The target was a PH domain-containing protein from a Chloroflexota bacterium.

Target sequence: MNTPADHIAWVRTLIALSPVVAGHRIIRETVEETVAIYRYRVTLLDSSLLEMSERVAQRGTGVVVTKYSFHWQDSSGNLIARWDTAPHHLSLPTFPHHIHDGGEANIQPHAQVSIADVLVEIARRLQERR

Starting minibinder sequence: SRKELVKKLLEEFKKEMEEALKKEYGEEIESYPEEILEMVFDYIADEAYDEIMEELKEKGEYDKLSPKGIEKLYKEFIKKAFELFEKYVFKR

Backbone model:
């Protein structure tokens, strides 16, 4: 069964199993029959912070992520990277998906990501710094 | 049910929002592909709806919707949708 609630459970499972996560806090979570919205603040093992948010809607027998923002910042609050779908950049070939990499102004095309993709990429970047 | 009523109203609000935005900004956005505009409209409708529902729940008004309250919600939805459209598309 693929419902908004099932998607939320999947996200929480990924956070719990992730080797780079030290903990998380629920900022917002609303789970209804056909829509779920969450914002979680995830502390990573290097003391950086990942704020993740998604809106998920029921479509047929499954769900669709209708918007996301995965905002990764260092312990001082400076942006490391953000993957999001805010529709500012209508001409990007990957619209609405994009990344702000290393700074708000550095906007690049990016394929759609799930939280699983983001956690894998963060783990990769943290390993490279060692 | 209240959830079904609200869902039907959102679909109606979205249709009216799209018509209003196209009427107001049509010449300025005619160069964008229709599928791109549809994605923008969907995003804005969802965000406006979510913000308004959050405000209702914070005020304890979600369970007290009346026909007059629904008309007020429509006006707030349209106002928020125009603000978001200008913010995202025109960076105003």
């Amino acid at each position: 069964m693929n419902t908004p609630a099932d998607h939320i459970a999947w996200v929480r499972t990924l956070i719990a199993l992730s080797p780079v996560v030290a903990g998380h806090r629920i900022i917002r979570e609303t789970v209804e029959e056909t829509v779920a919205i969450y914002r979680y603040r995830v502390t990573l093992l290097d003391s950086s912070l990942l704020e993740m948010s998604e809106r998920v809607a029921q479509r047929g027998t499954g769900v669709v992520v209708t918007k996301y923002s995965f905002h990764w910042q260092d312990s001082s609050g400076n942006l490391i990277a953000r993957w999001d779908t805010a529709p500012h950049h209508l001409s990007l070939p990957t619209f609405p998906h994009h990344i702000h990499d290393g700074g708000e102004a550095n906007i690049q095309p990016h394929a759609q990501v799930s939280i699983a993709d983001v956690l894998v990429e963060i783990a990769r970047r943290l390993q490279e710094r060692r | 049910s209240r959830k079904e009523l609200v869902k039907k109203l959102l679909e109606e609000f979205k249709k009216e929002m799209e018509e209003a935005l196209k009427k107001e900004y049509g010449e300025e956005i005619e160069s964008y592909p229709e599928e791109i505009l549809e994605m923008v409209f969907d995003y804005i409708a969802d965000e406006a709806y979510d913000e308004i529902m959050e405000e209702l729940k914070e005020k304890g008004e979600y369970d007290k919707l009346s026909p007059k309250g629904i008309e007020k919600l429509y006006k707030e939805f349209i106002k928020k949708a125009f603000e978001l459209f200008e913010k995202y598309v025109f960076k105003r």

All structures and binding effects described here were computed, and none was measured.

## Mutant 1: Y43W

Binder Y43, on helix 3, lay against target K67, T85, A86 and P87. The Y43W swap was predicted to weaken binding relative to the starting design, which remained the incumbent. Tryptophan kept all but the T85 contact, and binder V89 reached target L90. The larger ring may have fitted this surface less well.

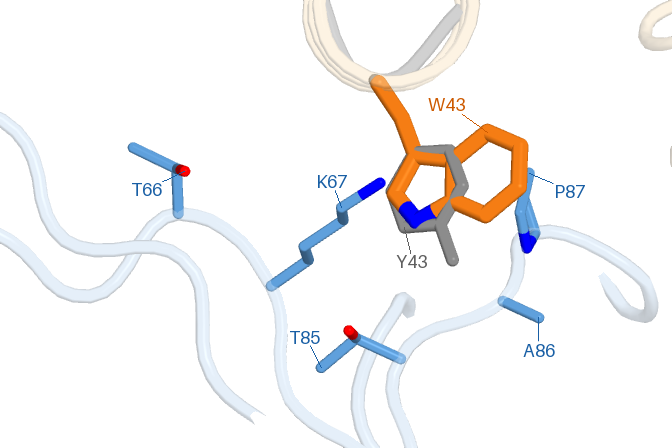
Y43W beside target K67, T85, A86 and P87, with the old side chain gray, the new one orange and target residues blue. Each close-up shows one of several predicted models, with close polar atoms joined by dashes; the discussion ignores those that don't recur across predictions.

## Mutant 2: D46S and Y49F

Both swaps fell on helix 3, where binder D46 formed a salt bridge with target R55 and Y49 only grazed it. The pair was predicted to destabilize the complex severely and was dropped. No reliable pose emerged. Losing the charge opposite R55 was a plausible cause, but the tyrosine hydroxyl had gone too.

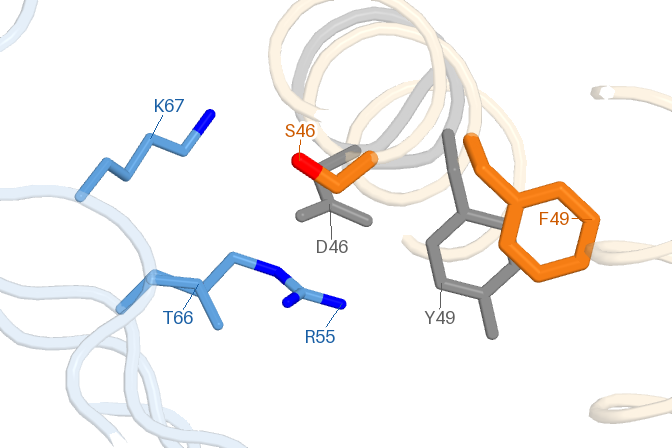
D46S and Y49F near target R55, T66 and K67.

## Mutant 3: E54L

Binder E54, further along helix 3, made only glancing contact with target R28. With E54L, the design was expected to be a stronger binder, and it became the incumbent.

Leucine settled against target T30, E32 and I37. Binder E58 gained a salt bridge to target R28 and a hydrogen bond to T30, while binder D50 left target I37 and gained a backbone hydrogen bond to R28. The swap probably helped by covering nonpolar surface and removing a negative charge near target E32.

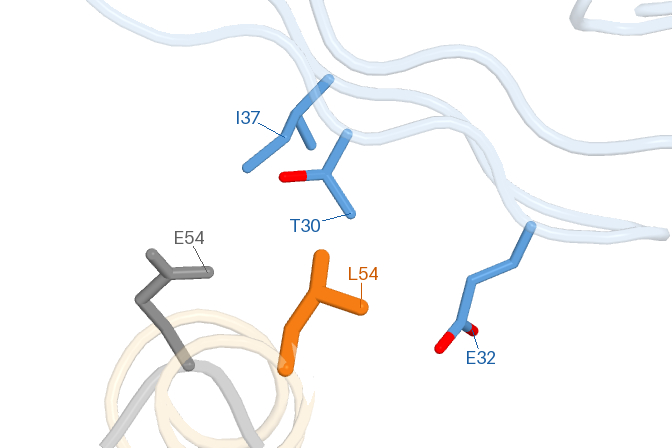
E54L with target T30, E32 and I37, the old binder superimposed on the new pose.

## Mutant 4: M17L and M39I

Binder M17, on helix 1, had no lasting contact with the target, whereas M39, on helix 3, rested on target F95. Predicted binding was essentially unchanged, so the incumbent stayed. L17 remained out of contact, I39 touched target P96 as well as F95, and binder D50 lost its backbone hydrogen bond to target R28. The added contact brought no net benefit in this combination.

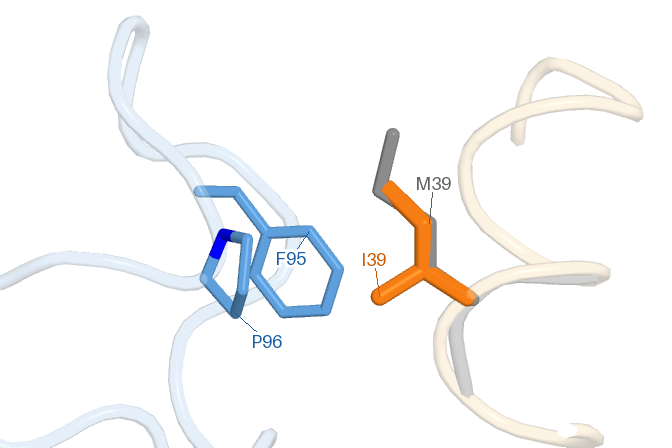
M39I next to target F95 and P96.

## Mutant 5: D46E and D50Q

Binder D46 and D50, a helical turn apart, both lay against target R55 and formed salt bridges with it. D50 also made the backbone hydrogen bond to target R28. This mutant was far inferior by the score and was discarded. It could not be placed on the target with confidence. Lengthening one acid and neutralizing the other may have disrupted their shared hold on the arginine.

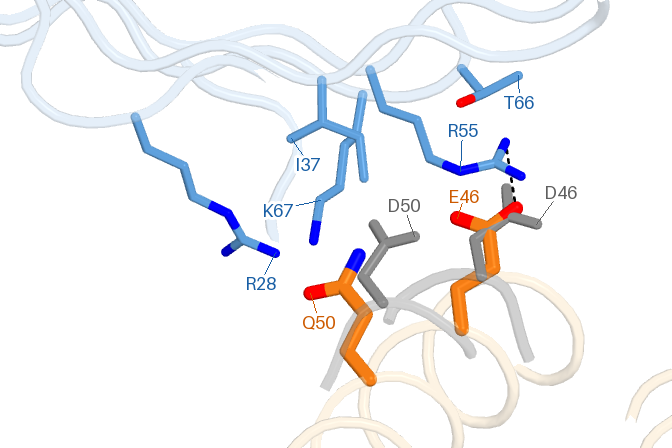
D46E and D50Q amid target R28, I37, R55 and K67.

## Mutant 6: M39I and Y74F

Binder M39 contacted target F95, and Y74, on helix 4, had no persistent target contact. Together the swaps were predicted to stabilize the complex, and both were carried forward with E54L as the new incumbent.

I39 again covered target F95 and P96, a nonpolar surface suited to isoleucine, while F74 stayed off the interface. Since M39I had brought no gain alongside M17L, the contacts did not explain the difference, and neither swap could be credited alone.

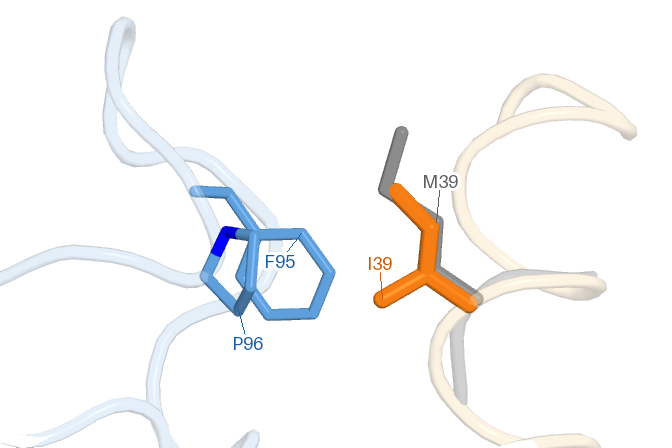
M39I alongside target F95 and P96.

## Mutant 7: I36V and K57R

On helix 3, binder I36 touched target L90 and F95, and K57 lay against target E32 in a salt bridge. The mutant was expected to bind about as well as the incumbent and was not adopted. Both new residues kept the old contacts, probably because valine preserved the branched nonpolar shape and arginine the positive charge.

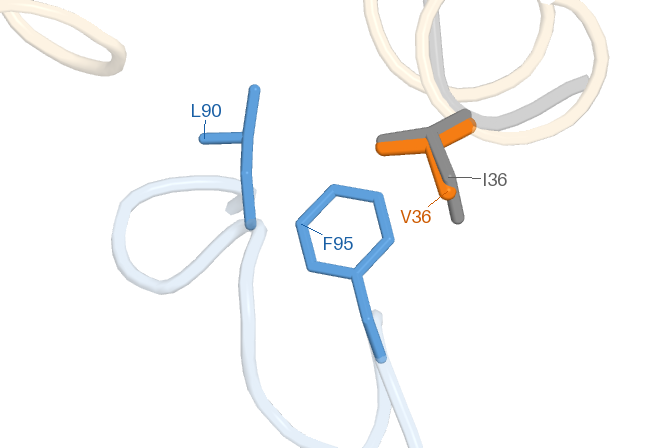
I36V with target L90 and F95.

## Mutant 8: E19K and L54E

Binder E19, on helix 1, made no regular contact, while L54 sat against target E32 and I37. These swaps were predicted to weaken binding and were not kept.

K19 stayed clear of the target, and the restored E54 only brushed target R28. Binder D50 shifted from R28 to target I37, and binder K57 and E58 lost packing against target E32 and R28, respectively. This largely reversed the effects of E54L, pointing to position 54, although E19K might have contributed.

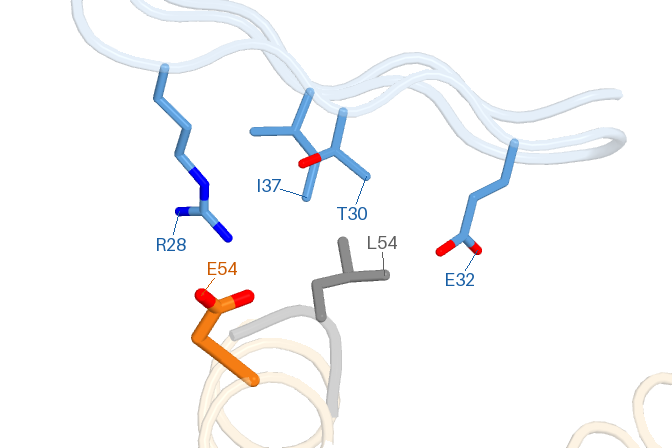
L54E near target R28, T30, E32 and I37.

## Mutant 9: I39L and D50Q

Binder I39 covered target F95 and P96, and D50 engaged target R55 and R28. A large predicted destabilization of the complex left the incumbent in place. No trustworthy pose was found. D50Q had now appeared in two such mutants, casting suspicion on it without clearing I39L.

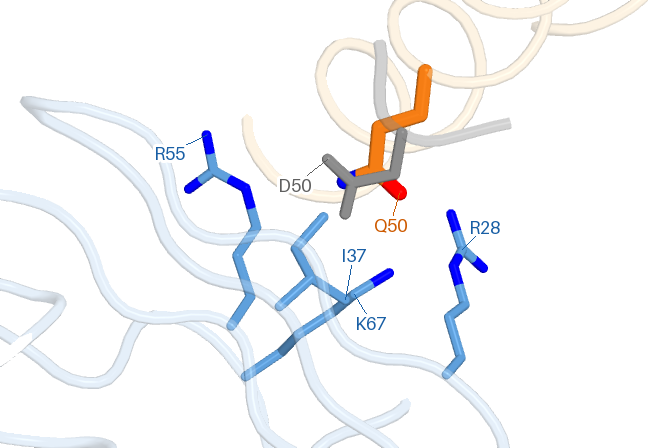
D50Q among target R28, I37, R55 and K67.

## Mutant 10: Y32L and D50E

Binder Y32, in a loop, leaned on target L90, while D50 paired with target R55 and hydrogen-bonded to R28. The mutant was expected to be a much weaker binder and was set aside.

L32 still reached target L90, but E50 abandoned both arginines, touching target I37 and forming a salt bridge with K67. Binder V40 lost target L90 and F95, and L54 lost target E32. The longer acid may have shifted the helix by changing partners, though Y32L could have played a part.

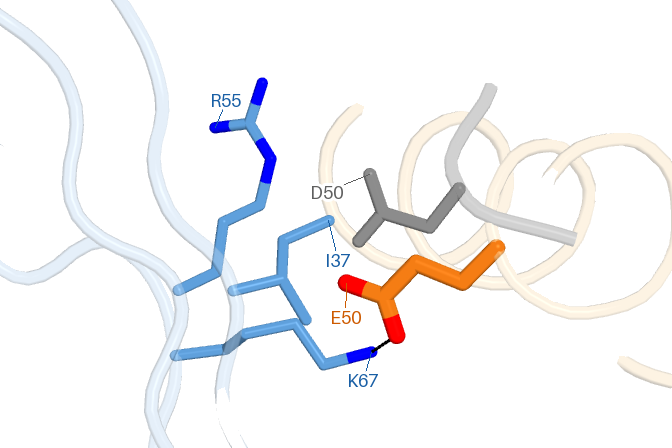
D50E with target I37, R55 and K67.

## Mutant 11: I36L and D50E

Binder I36 spanned target L90 and F95, and D50 held its contacts with target R55 and R28. Binding was predicted to weaken sharply, so neither swap was retained.

L36 kept only F95, and E50 again moved to target I37 and K67. Binder V40 traded target L90 and F95 for P87, and binder K3 lost a salt bridge to target E33. The repeated switch at position 50 suggested that the right charge was insufficient at the wrong length.

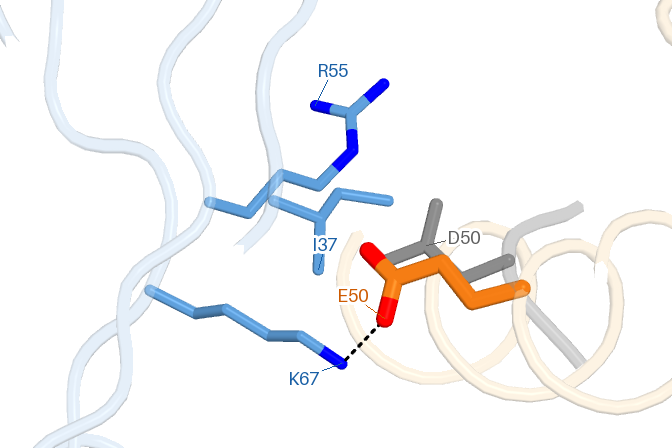
D50E beside target I37, R55 and K67.

## Mutant 12: I36L

Here the only swap was at binder I36, which contacted target L90 and F95. The mutant was inferior by the score, and the incumbent stood. Leucine again missed L90, and binder E58 lost packing against target R28. Isoleucine and valine both branch next to the backbone, a shape that apparently helped them reach L90. The smaller penalty than in mutant 11 implied that D50E had added a cost there.

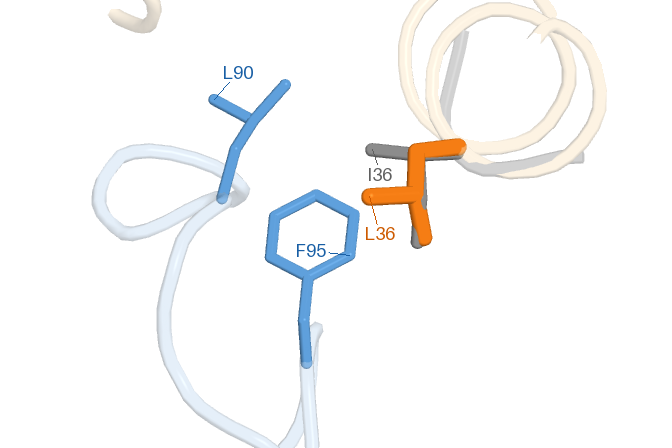
I36L next to target L90 and F95.

## Mutant 13: Y32F and L54V

Binder Y32 touched target L90, and L54 touched target E32 and I37. This pair was predicted to destabilize the complex greatly and was rejected.

F32 preserved the L90 contact, but V54 had no stable partner. Binder D50, K57 and E58 underwent the same contact changes as in mutant 8. Valine was probably too short to do leucine's job, although the missing hydroxyl at binder position 32 may also have mattered.

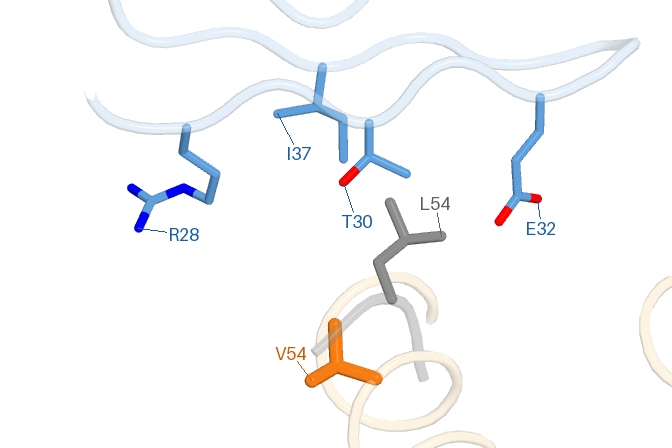
L54V near target R28, T30, E32 and I37.

## Mutant 14: E58D

Binder E58 lay against target R28 and T30, with a salt bridge to the first and a hydrogen bond to the second. E58D left predicted binding about the same and was not carried forward. Aspartate kept both polar interactions, which may explain why it was tolerated. The packing against R28 disappeared, as did binder D50's backbone hydrogen bond to it, suggesting that neither was essential.

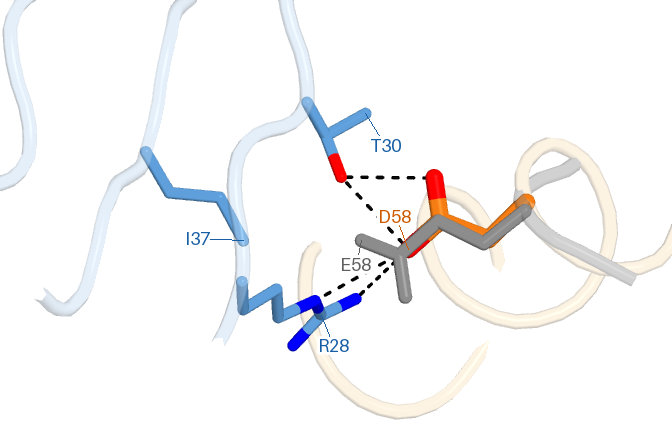
E58D with target R28, T30 and I37.

## Mutant 15: Y43Q

In the incumbent, binder Y43 rested on target K67, A86 and P87. Y43Q was expected to give a weaker binder, and tyrosine stayed.

Glutamine hydrogen-bonded to the backbone of target T85 but kept only P87 of the old contacts. Binder L54 lost target E32 and I37, and D50 moved from target R28 to I37. One hydrogen bond apparently could not replace a broad ring. Taken with Y43W, this suggested that tyrosine's size and shape suited the site.

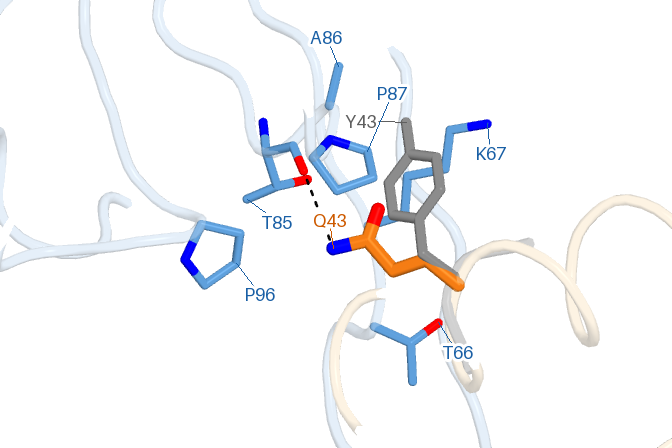
Y43Q beside target K67, T85, A86 and P87.

## Mutant 16: D50Q

This time binder D50, the partner of target R55 and R28, was swapped alone. D50Q was predicted to weaken binding drastically and was discarded. Glutamine touched only target I37, while binder L54 lost its contacts and K57 lost packing against target E32. A longer, neutral side chain could not keep the R55 salt bridge, and this swap may have accounted for much of the loss in mutants 5 and 9.

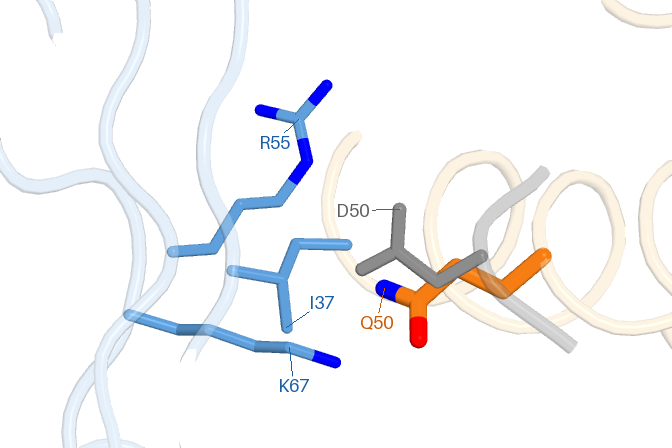
D50Q near target I37, R55 and K67.

## Mutant 17: I36M and Y49A

Binder I36 contacted target L90 and F95, and Y49 hydrogen-bonded to target E32 in the incumbent. By the score, the mutant was greatly inferior, and it was dropped.

Methionine, like leucine, kept only F95, and A49 made no lasting contact. Binder V40 also lost target L90, K3 switched from target E33 to E32, and D50 moved from target R28 to I37. Poorer coverage of L90 and removal of the tyrosine could both have contributed.

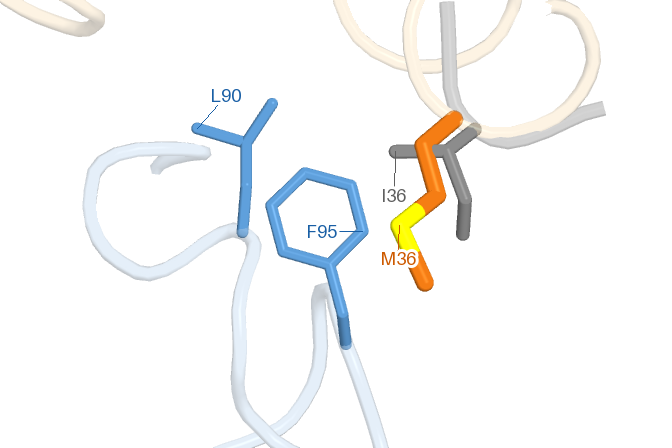
I36M with target L90 and F95.

## Mutant 18: D50L

Binder D50 had a salt bridge and packing contact with target R55, plus the backbone hydrogen bond to R28. D50L was predicted to destabilize the complex heavily, so the incumbent remained. Leucine touched target V35 and R55 but could form no salt bridge. Binder D46 also lost R55 entirely, and E58 lost packing against target R28. D50 therefore seemed to hold the arginine in place for D46 as well.

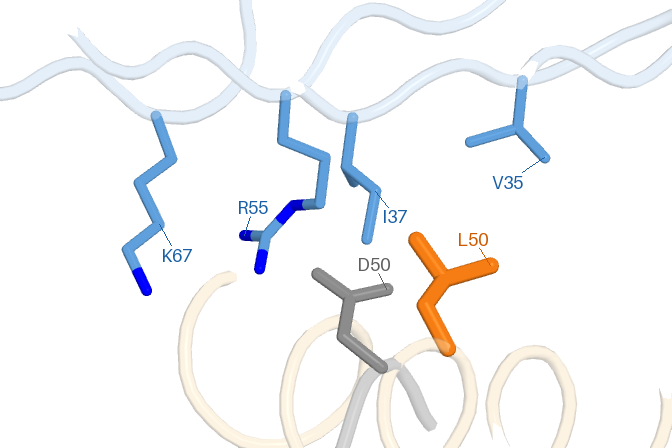
D50L amid target V35, I37, R55 and K67.

## The final design

The best design was mutant 6, carrying M39I, E54L and Y74F. It was expected to be a much stronger binder than the starting design, and its interface was modelled with confidence.

Final sequence: SRKELVKKLLEEFKKEMEEALKKEYGEEIESYPEEILEIVFDYIADEAYDEIMLELKEKGEYDKLSPKGIEKLFKEFIKKAFELFEKYVFKR

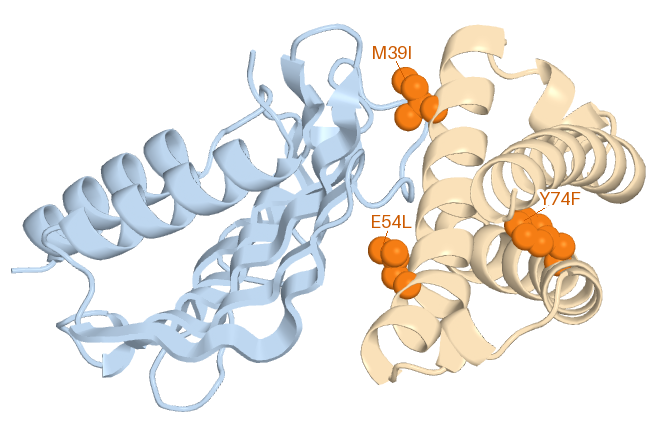
The whole final complex, with the target pale blue, the binder pale orange and side chains that differ from the start as orange spheres.

## What the predictions favored

Binder helix 3 carried most of the interface. The clearest preference was for aspartate at binder position 50, joining D46 against target R55. Glutamine and leucine there were each very costly in the predictions, as were both mutants containing glutamate. D46 also looked worth keeping, though it was never swapped alone.

The predictions favored leucine at binder position 54, nonpolar and long enough to reach target E32 and I37, and tyrosine at 43, over target K67, A86 and P87. At binder position 36, isoleucine or valine covered both target L90 and F95. Binder Y32, I39 and V40 completed the cover of the nonpolar patch formed by target L90, F95 and P96.

The polar contacts at the far end of the helix were more forgiving. Lysine or arginine at binder position 57 paired with target E32, and either acid at 58 served target R28 and T30. Binder K3, E47, Y49 and Y88 contacted target E33, K67, E32 and A86 to H88, respectively, but their individual worth was not established.

Overall, the predictions favored retaining the short acids at target R55 and fitting nonpolar side chains closely to the surfaces on either side. They argued against replacing binder D50, using glutamate or valine at 54, tryptophan or glutamine at 43, or leucine or methionine at 36.